# Redesigning an antibody against a bacterial TNase-like protein

The target is a bacterial TNase-like domain-containing protein: MSKGKVTRVIDGDTFKVKGGKAIRLANVRAPELGTQGGAKARNELNERIGGKTISYNTAGKSYGRDVANVKVAGKSVNQAMRNKGYVNKGK

The starting antibody Fv, with heavy (H:) and light (L:) chains each numbered sequentially: VH: EVQLLESGGGLVQPGGSLRLSCAASGFTFSLYDMSWVRQAPGKGLEWVSAIYHNGGNIYYADSVKGRFTISRDNSKNTLYLQMNSLRAEDTAVYYCAREKLGVALVLELWGRGTLVTVSS VL: QSVLTQPPSVSAAPGQKVTISCSGSSSITEDNSFSWYQQLPGTAPKLLIYDNSKRPSGIPDRFSGSKSGTSATLGITGLQTGDEADYYCGTEGDDSNSLVFGGGTKLTVL

Computed backbone of the complex, before any changes:
């Protein structure tokens, strides 16, 4: 279990921690950032993790990013975002 | 056309205040993070401040913290920089810049700049 | 003492190749990504390269970028007199919330 302070939320499923490492939420699919839905998803992730210290287990890598299961205060961020509907919807 | 246009520059005495505006057009302003960057005459670029698309997160360079305030009004497609307690070293051309979507702190679109001169 | 160090100037003849270096201080990590900006005389800066090596639409492929460790390099081939400009590298600061520019490199095409 690794820890990191969130320094920048990039979009609804990707953020950076102090030191510059980019982390993507495993099993979360946010809309494209250049849409209103993408902006909303980014805001929702930022409300949950922005400026906070998170814990994570890396589950893999994708395009130079750690793909991870992420928690804040013992609660899954990944599941919170999926509960908002940020899953693969097909269309 | 996609455009950023700064205004509000001018001559001001040390200790004075000035408010810069940046009018955005040709794109959906509320989707983009924005920055201010300044360049003193004959000098390099210095990032000043950034603000998230919704105004929620705000960051400043150490050189301006406590004196400058970035803000935005998405209903007016306008970015602002309130500059207080101005010093001679704040003399610069101030650029408004739009950050590239999905890539933090990369400035893809720049305005033409507005000159601020802080002099007795 | 600068976070990013660039040579103050470089020069080359029309048609030749030039590289501009950007060296990161100890605060720069292998996770930093670099951007490059061109500033033609009397104009605002323009983005040339982001994410170390990507070109935005409209930037010709004679402009290239690369990263090695904590240092970045801008390459320009087929130099033209219109390439005379100041060139700045940029990256995120150590808190990842700030943008840091190098001191700039003046390119002269002789």
């Amino acid at each position: 279990m690794s820890k990191g302070k969130v320094t920048r939320v990039i979009d609804g499923d990707t953020f950076k921690v102090k030191g510059g490492k980019a982390i993507r939420l495993a099993n979360v699919r946010a809309p494209e950032l250049g849409t209103q839905g993408g902006a909303k998803a980014r805001n929702e992730l930022n409300e949950r993790i922005g400026g906070k210290t998170i814990s994570y287990n890396t589950a893999g890598k994708s395009y130079g990013r750690d793909v991870a299961n992420v928690k804040v205060a013992g609660k899954s961020v990944n599941q919170a975002m999926r509960n908002k509907g940020y899953v693969n919807k097909g269309k | 056309e996609v455009q950023l246009l700064e205004s509000g520059g001018g001559l001001v005495q040390p200790g004075g205040s000035l408010r810069l505006s940046c009018a955005a057009s040709g794109f959906t302003f509320s989707l983009y993070d924005m920055s201010w960057v300044r360049q003193a005459p004959g000098k390099g670029l210095e990032w000043v401040s950034a603000i998230y698309h919704n105004g929620g997160n705000i960051y400043y360079a150490d050189s301006v913290k406590g004196r400058f305030t970035i803000s935005r009004d998405n209903s007016k497609n306008t970015l602002y920089l309130q500059m207080n307690s101005l010093r001679a070293e704040d003399t610069a051309v101030y650029y408004c810049a739009r950050e590239k979507l999905g890539v933090a702190l990369v400035l893809e679109l720049w305005g033409r700049g507005t000159l601020v001169t802080v002099s007795s | 003492q600068s976070v990013l160090t660039q040579p103050p100037s470089v020069s080359a003849a029309p048609g030749q190749k030039v590289t501009i270096s950007c060296s990161g201080s100890s605060s720069i990590t292998e996770d930093n990504s670099f951007s490059w900006y061109q500033q033609l005389p009397g104009t605002a800066p323009k983005l040339l390269i982001y994410d170390n090596s990507k070109r935005p639409s409209g930037i010709p492929d004679r402009f290239s970028g690369s990263k090695s460790g904590t240092s970045a390099t801008l390459g320009i081939t087929g130099l033209q007199t219109g390439d005379e400009a100041d060139y700045y590298c940029g990256t995120e600061g150590d808190d990842s919330n700030s943008l840091v520019f190098g001191g700039g490199t003046k390119l002269t095409v002789l």

All structures and outcomes here are computed, not measured, so real binding may differ.

## Design 1

Q: What happens with N to Y at position H:54 and L to F at position H:101? H:N54 hydrogen-bonds to and rests against target N43, while H:L101 lies against target L33.

A: The design comes out far behind in the prediction, and the starting antibody remains the working design. The model finds no reliable placement for it. Either ring may be too bulky.

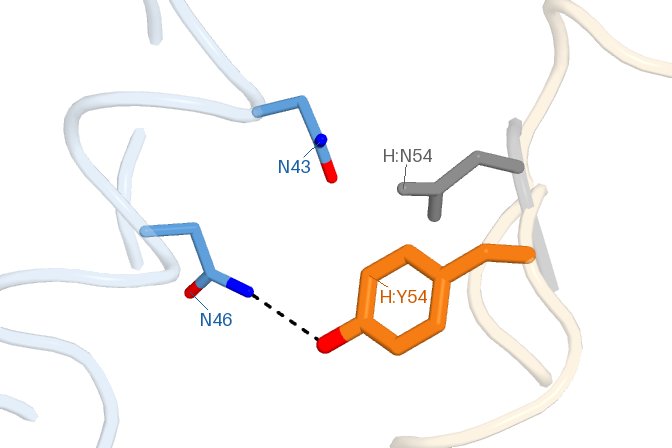
N to Y at position H:54 near target N43 and N46, with the old side chain gray, the new one orange and the target blue. Dashes in these pictures mark polar contacts in a single prediction; the text counts only contacts that most of the models share.

## Design 2

Q: H:L31 touches target G34 and Q36, and L:S96 touches T7. H:Y52 lies against target R8 and R42 and hydrogen-bonds to the V9 backbone. What follows from L to P at position H:31, Y to E at position H:52 and S to D at position L:96?

A: This is a much poorer predicted binder, with no trustworthy binding mode. Glutamate complements arginine's charge but lacks tyrosine's broad face, though any of the replacements could be responsible.

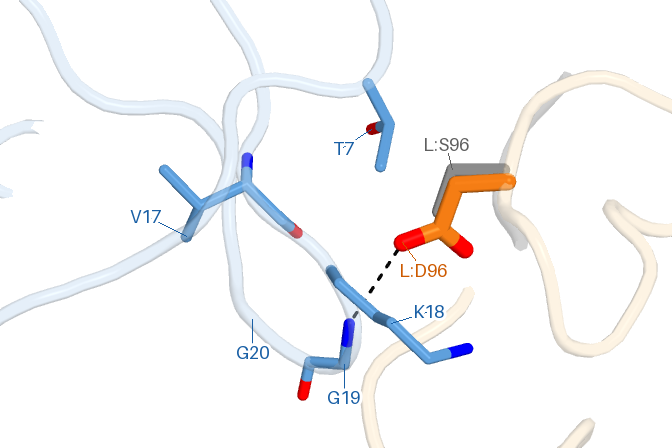
S to D at position L:96, near target T7 and V17 through G20.

## Design 3

Q: How about L to A at position H:31, Y to I at position H:52 and A to D at position H:104? The first two have the contacts just described, and H:A104 sits against target R8.

A: Again the model cannot dock the antibody with confidence, and it falls far behind. Lost packing or a poorly accommodated charge could explain this.

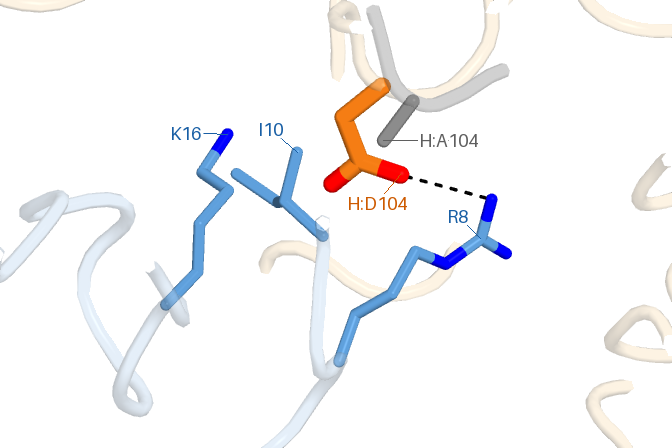
A to D at position H:104, near target R8, I10 and K16.

## Design 4

Q: What does Y to H at position H:52 do alone, replacing the ring that meets target R8, R42 and V9?

A: The antibody is much less likely to bind, by the model, and its placement is uncertain. Histidine is aromatic but shorter, so it probably cannot both cover the arginines and reach the V9 backbone.

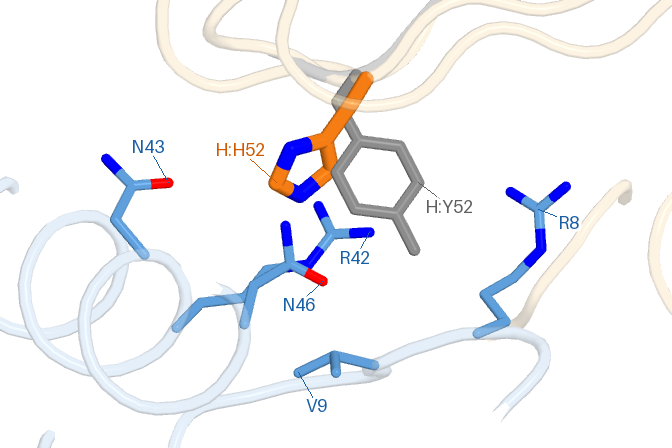
Y to H at position H:52, near target R8, V9, R42, N43 and N46.

## Design 5

Q: L:S96 rests against target T7. What comes of S to G at position L:96?

A: The modelled interface improves, and this becomes the working design. L:G96 only grazes target T7 and R8, so added contact does not explain the gain. Glycine may let the loop settle more comfortably.

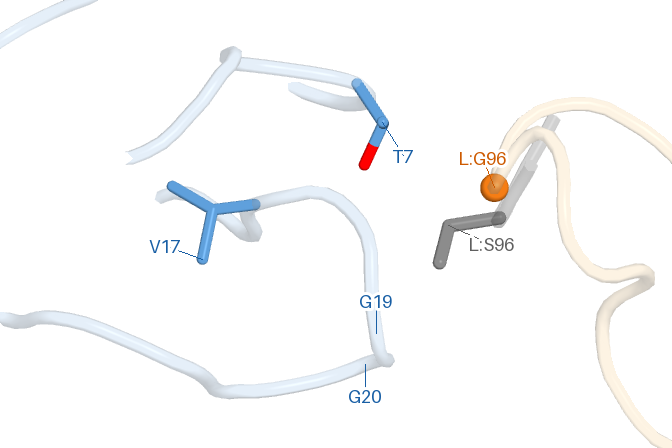
S to G at position L:96, near target T7, V17, G19 and G20.

## Design 6

Q: What about L to I at position H:31, D to W at position L:95 and G to E at position L:96? H:L31 meets target G34 and Q36, L:D95 brushes T7, and L:G96 brushes T7 and R8.

A: By the score, the combination is far inferior. No dependable complex emerges, leaving the cause open, although two larger neighbors could crowd the light-chain loop.

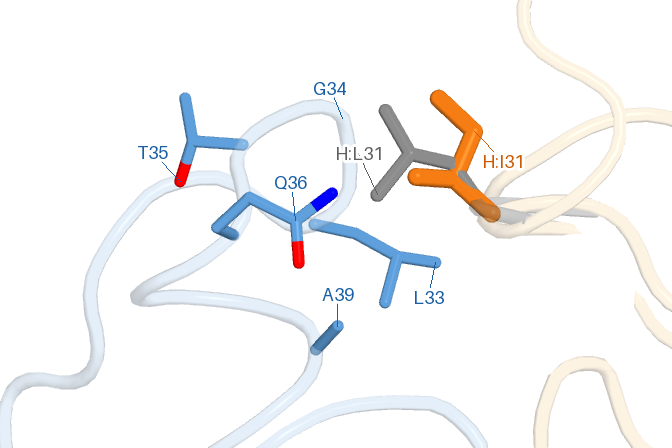
L to I at position H:31, near target L33 through Q36 and A39.

## Design 7

Q: H:G102 makes only faint contact with target I10 and L33. How does G to L at position H:102 fare?

A: It lands far behind in the prediction. Leucine packs against target D11 and L33, while L:T29 stops packing against G19. A greasy side chain beside aspartate may be unfavorable, or the loop may need glycine's flexibility.

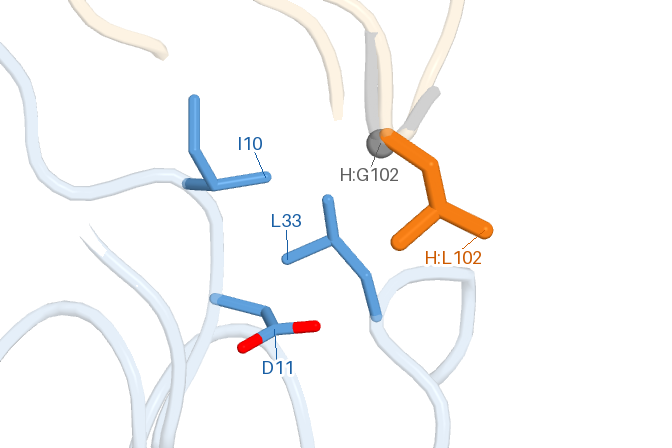
G to L at position H:102, near target I10, D11 and L33.

## Design 8

Q: L:D31 lies against target G20 and K21, and L:G96 skims T7 and R8. What results from D to H at position L:31 with G to T at position L:96?

A: The modelled interface deteriorates. L:H31 keeps the old contacts, and new hydrogen bonds join L:T96 to target T7 and L:N32 to K16. However, L:T29 loses its hold on target G19, and H:L105 comes off R8. The new bonds may come at the cost of shifting the loops.

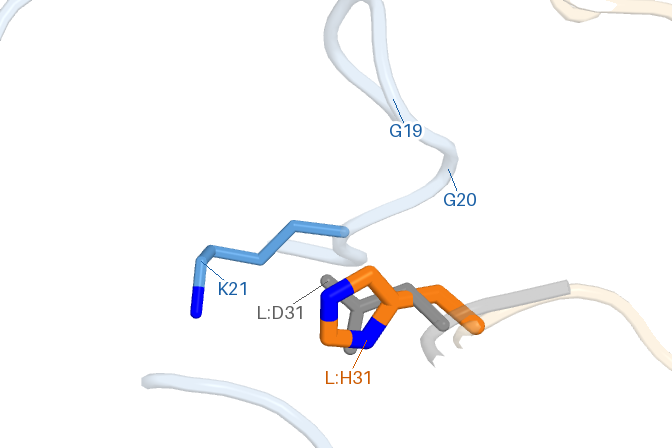
D to H at position L:31, near target G19, G20 and K21.

## Design 9

Q: Suppose D to H at position L:31, beside target G20 and K21, is paired with N to F at position L:32, where asparagine hardly reaches target G19?

A: The pair gives a better predicted binder, and both replacements enter the working design. L:H31 retains its neighbors, and L:F32 lies across target G19 and G20. Glycines leave backbone exposed, which plausibly suits a flat ring, though neither replacement is tested alone.

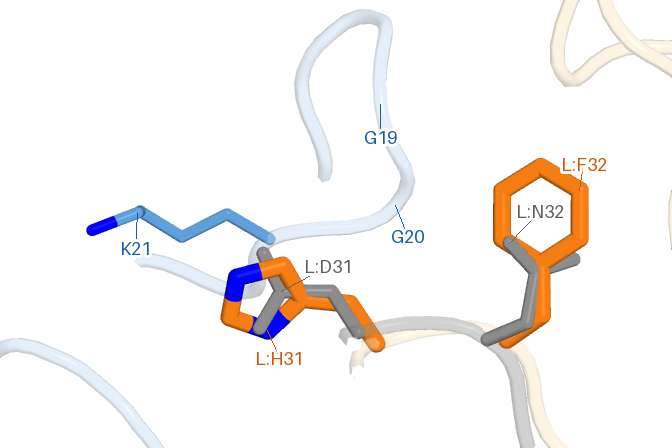
D to H at position L:31 and N to F at position L:32, near target G19, G20 and K21.

## Design 10

Q: H:D33 forms salt bridges with target R8 and R42. What is the effect of D to E at position H:33?

A: Binding becomes less likely, by the model. Glutamate keeps only the R42 bridge. H:H53 gains a hydrogen bond to R42, but packing against target Q36, A39 and N43 is lost. The extra carbon probably carries the charge past the spot that serves both arginines.

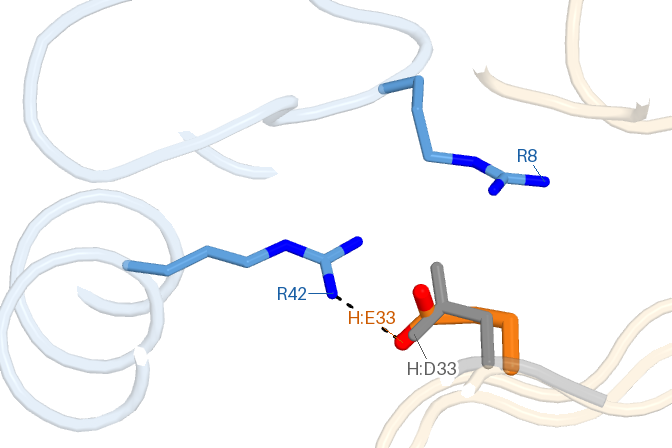
D to E at position H:33, near target R8 and R42.

## Design 11

Q: H:H53 touches target A39 and R42 and hydrogen-bonds to N43. L:F32 covers target G19 and G20, and L:G96 grazes T7 and R8. What happens with H to F at position H:53, F to N at position L:32 and G to S at position L:96?

A: The result is far inferior by the score. H:F53 packs against the same target residues without the hydrogen bond. L:N32 bonds to target K16, L:S96 makes only glancing contacts, and L:T29 lets go of G19. Two replacements reverse parts of earlier gains, so H:F53 cannot be singled out.

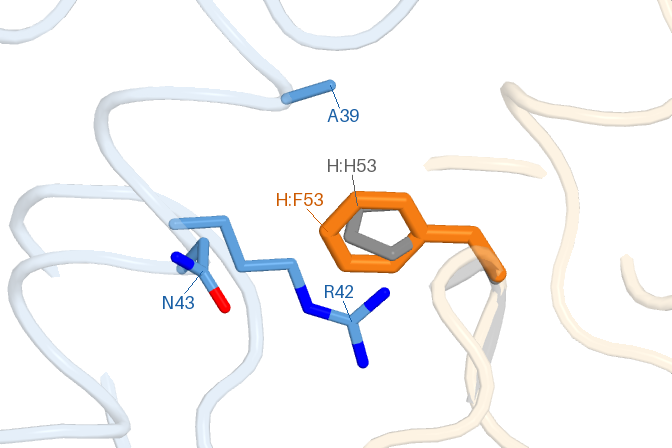
H to F at position H:53, near target A39, R42 and N43.

## Design 12

Q: H:L101 meets target L33. How does L to T at position H:101 compare?

A: Threonine comes out behind in the prediction. It still touches target L33, but H:A104 no longer packs against R8. A shorter, more polar side chain probably supports this hydrophobic contact less well.

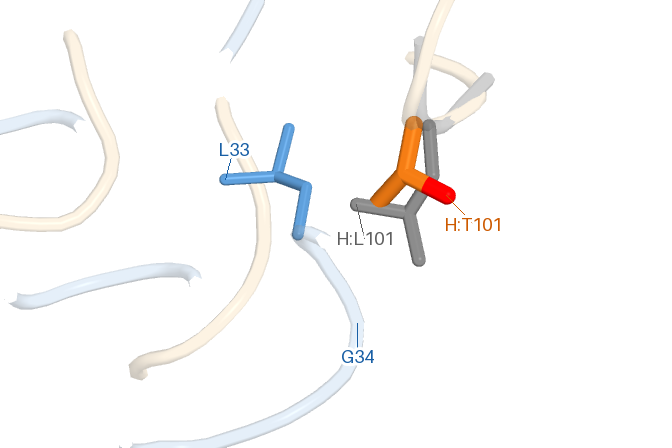
L to T at position H:101, near target L33 and G34.

## Design 13

Q: What follows from N to T at position H:57, L to F at position H:105 and H to Y at position L:31? The old residues respectively hydrogen-bond to target N46, rest on R8, and touch G20 and K21.

A: The prediction is about level, and the working design stays. H:T57 and L:Y31 preserve their contacts, while H:F105 only skims target R8. H:Y52 adds packing against target N46, and H:Y59 bonds to the T7 backbone. Gains and losses may cancel.

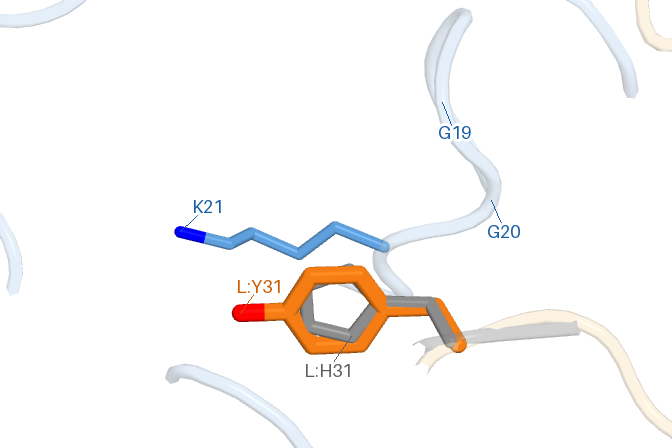
H to Y at position L:31, near target G19, G20 and K21.

## Design 14

Q: What does G to Q at position L:96 do, where glycine lightly touches target T7 and R8?

A: It makes a poorer predicted binder. Glutamine packs against target T7 and hydrogen-bonds to it and to the backbone of V17, G19 and G20. Meanwhile L:T29 loses G19, and L:H31 loses G20. As with threonine here, the side chain seems to gain contacts at a neighboring loop's expense.

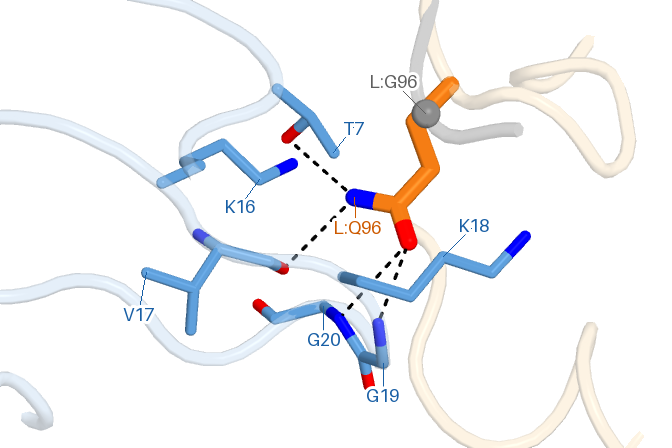
G to Q at position L:96, near target T7 and K16 through G20.

## Design 15

Q: H:S30 brushes target Q36, H:H53 engages A39, R42 and N43, and L:N97 brushes T7 and R8. How about S to Y at position H:30, H to G at position H:53 and N to T at position L:97?

A: The trio comes out ahead in the prediction and joins the working design. L:T97 packs against target T7, H:Y30 grazes Q36 and A39, and H:G53 just reaches R42. H:L31 loses its packing on Q36, and H:L105 on R8. These contacts do not readily explain the gain, and no single replacement can be credited.

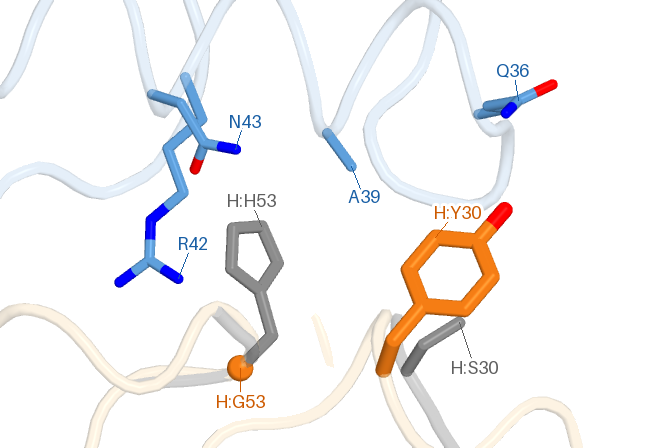
H to G at position H:53 and S to Y at position H:30, near target Q36, A39, R42 and N43.

## Design 16

Q: What comes of D to Y at position H:33, Y to Q at position H:52 and A to Y at position H:104? All three old residues contact target R8, the first two also meet R42, and H:Y52 bonds to V9.

A: The modelled interface deteriorates sharply. H:Y33 packs against target R8 without either salt bridge, H:Q52 bonds to N43 and N46 instead of its old partners, and H:Y104 touches R8 and K16. Stripping the arginines of both an acid and their original ring is the likely cost.

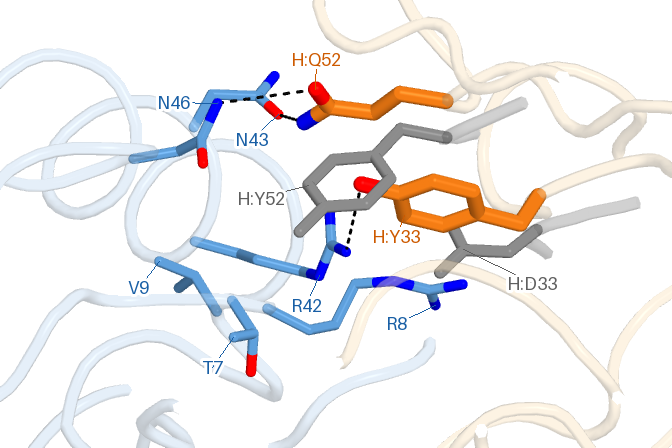
Y to Q at position H:52 and D to Y at position H:33, near target T7 through V9, R42, N43 and N46.

## Design 17

Q: H:Y30 skims target Q36 and A39, H:L31 touches G34, and H:Y52 meets R8, R42 and V9. What happens with Y to S at position H:30, L to V at position H:31 and Y to R at position H:52?

A: By the model, this antibody is far less likely to bind. H:S30 has no stable contact, H:V31 shifts to target A39, and L:T97 leaves T7. H:R52 puts a positive charge beside target R42, so repulsion probably compounds the loss of tyrosine.

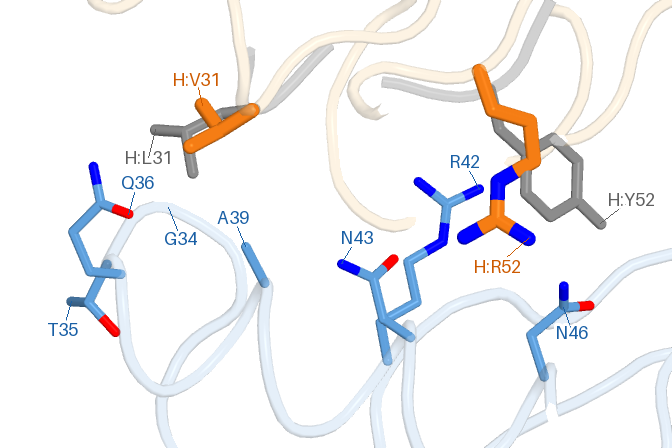
Y to R at position H:52 and L to V at position H:31, near target G34 through Q36, A39, R42, N43 and N46.

## What this target wants

Design 15 is best overall, far ahead of the start in the prediction and with a confidently modelled interface. It carries H:Y30, H:G53, L:H31, L:F32, L:G96 and L:T97.

Its sequence is: VH: EVQLLESGGGLVQPGGSLRLSCAASGFTFYLYDMSWVRQAPGKGLEWVSAIYGNGGNIYYADSVKGRFTISRDNSKNTLYLQMNSLRAEDTAVYYCAREKLGVALVLELWGRGTLVTVSS VL: QSVLTQPPSVSAAPGQKVTISCSGSSSITEHFSFSWYQQLPGTAPKLLIYDNSKRPSGIPDRFSGSKSGTSATLGITGLQTGDEADYYCGTEGDDGTSLVFGGGTKLTVL

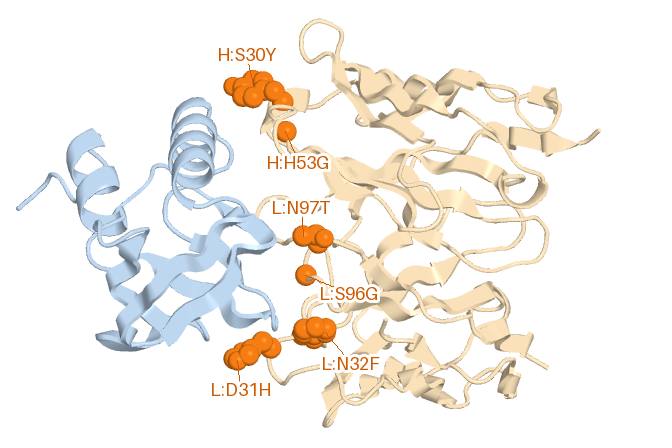
The whole final complex, with the target pale blue, the antibody pale orange and side chains that differ from the start as orange spheres.

The predictions favor surrounding target R8 and R42 with acids and an aromatic ring. H:D33 bridges both, H:E99 pairs with R8, and H:Y52 covers both while bonding to the V9 backbone. Small H:A104 fits against R8. Nearby, polar H:N54 and H:N57 bond to target N43 and N46, while hydrophobic H:L101 and H:L31 meet L33 and G34.

On the light chain, they favor rings at L:31 and L:32 over target G19 to K21, with L:T29 bonded to the G19 backbone. L:E92 pairs with target K16, and L:T97 rests on T7.

The model argues against replacing H:Y52, lengthening H:D33, swapping H:L101 for threonine, or adding bulk at the glycines H:102 and L:96. New contacts are no bargain here when they displace existing ones.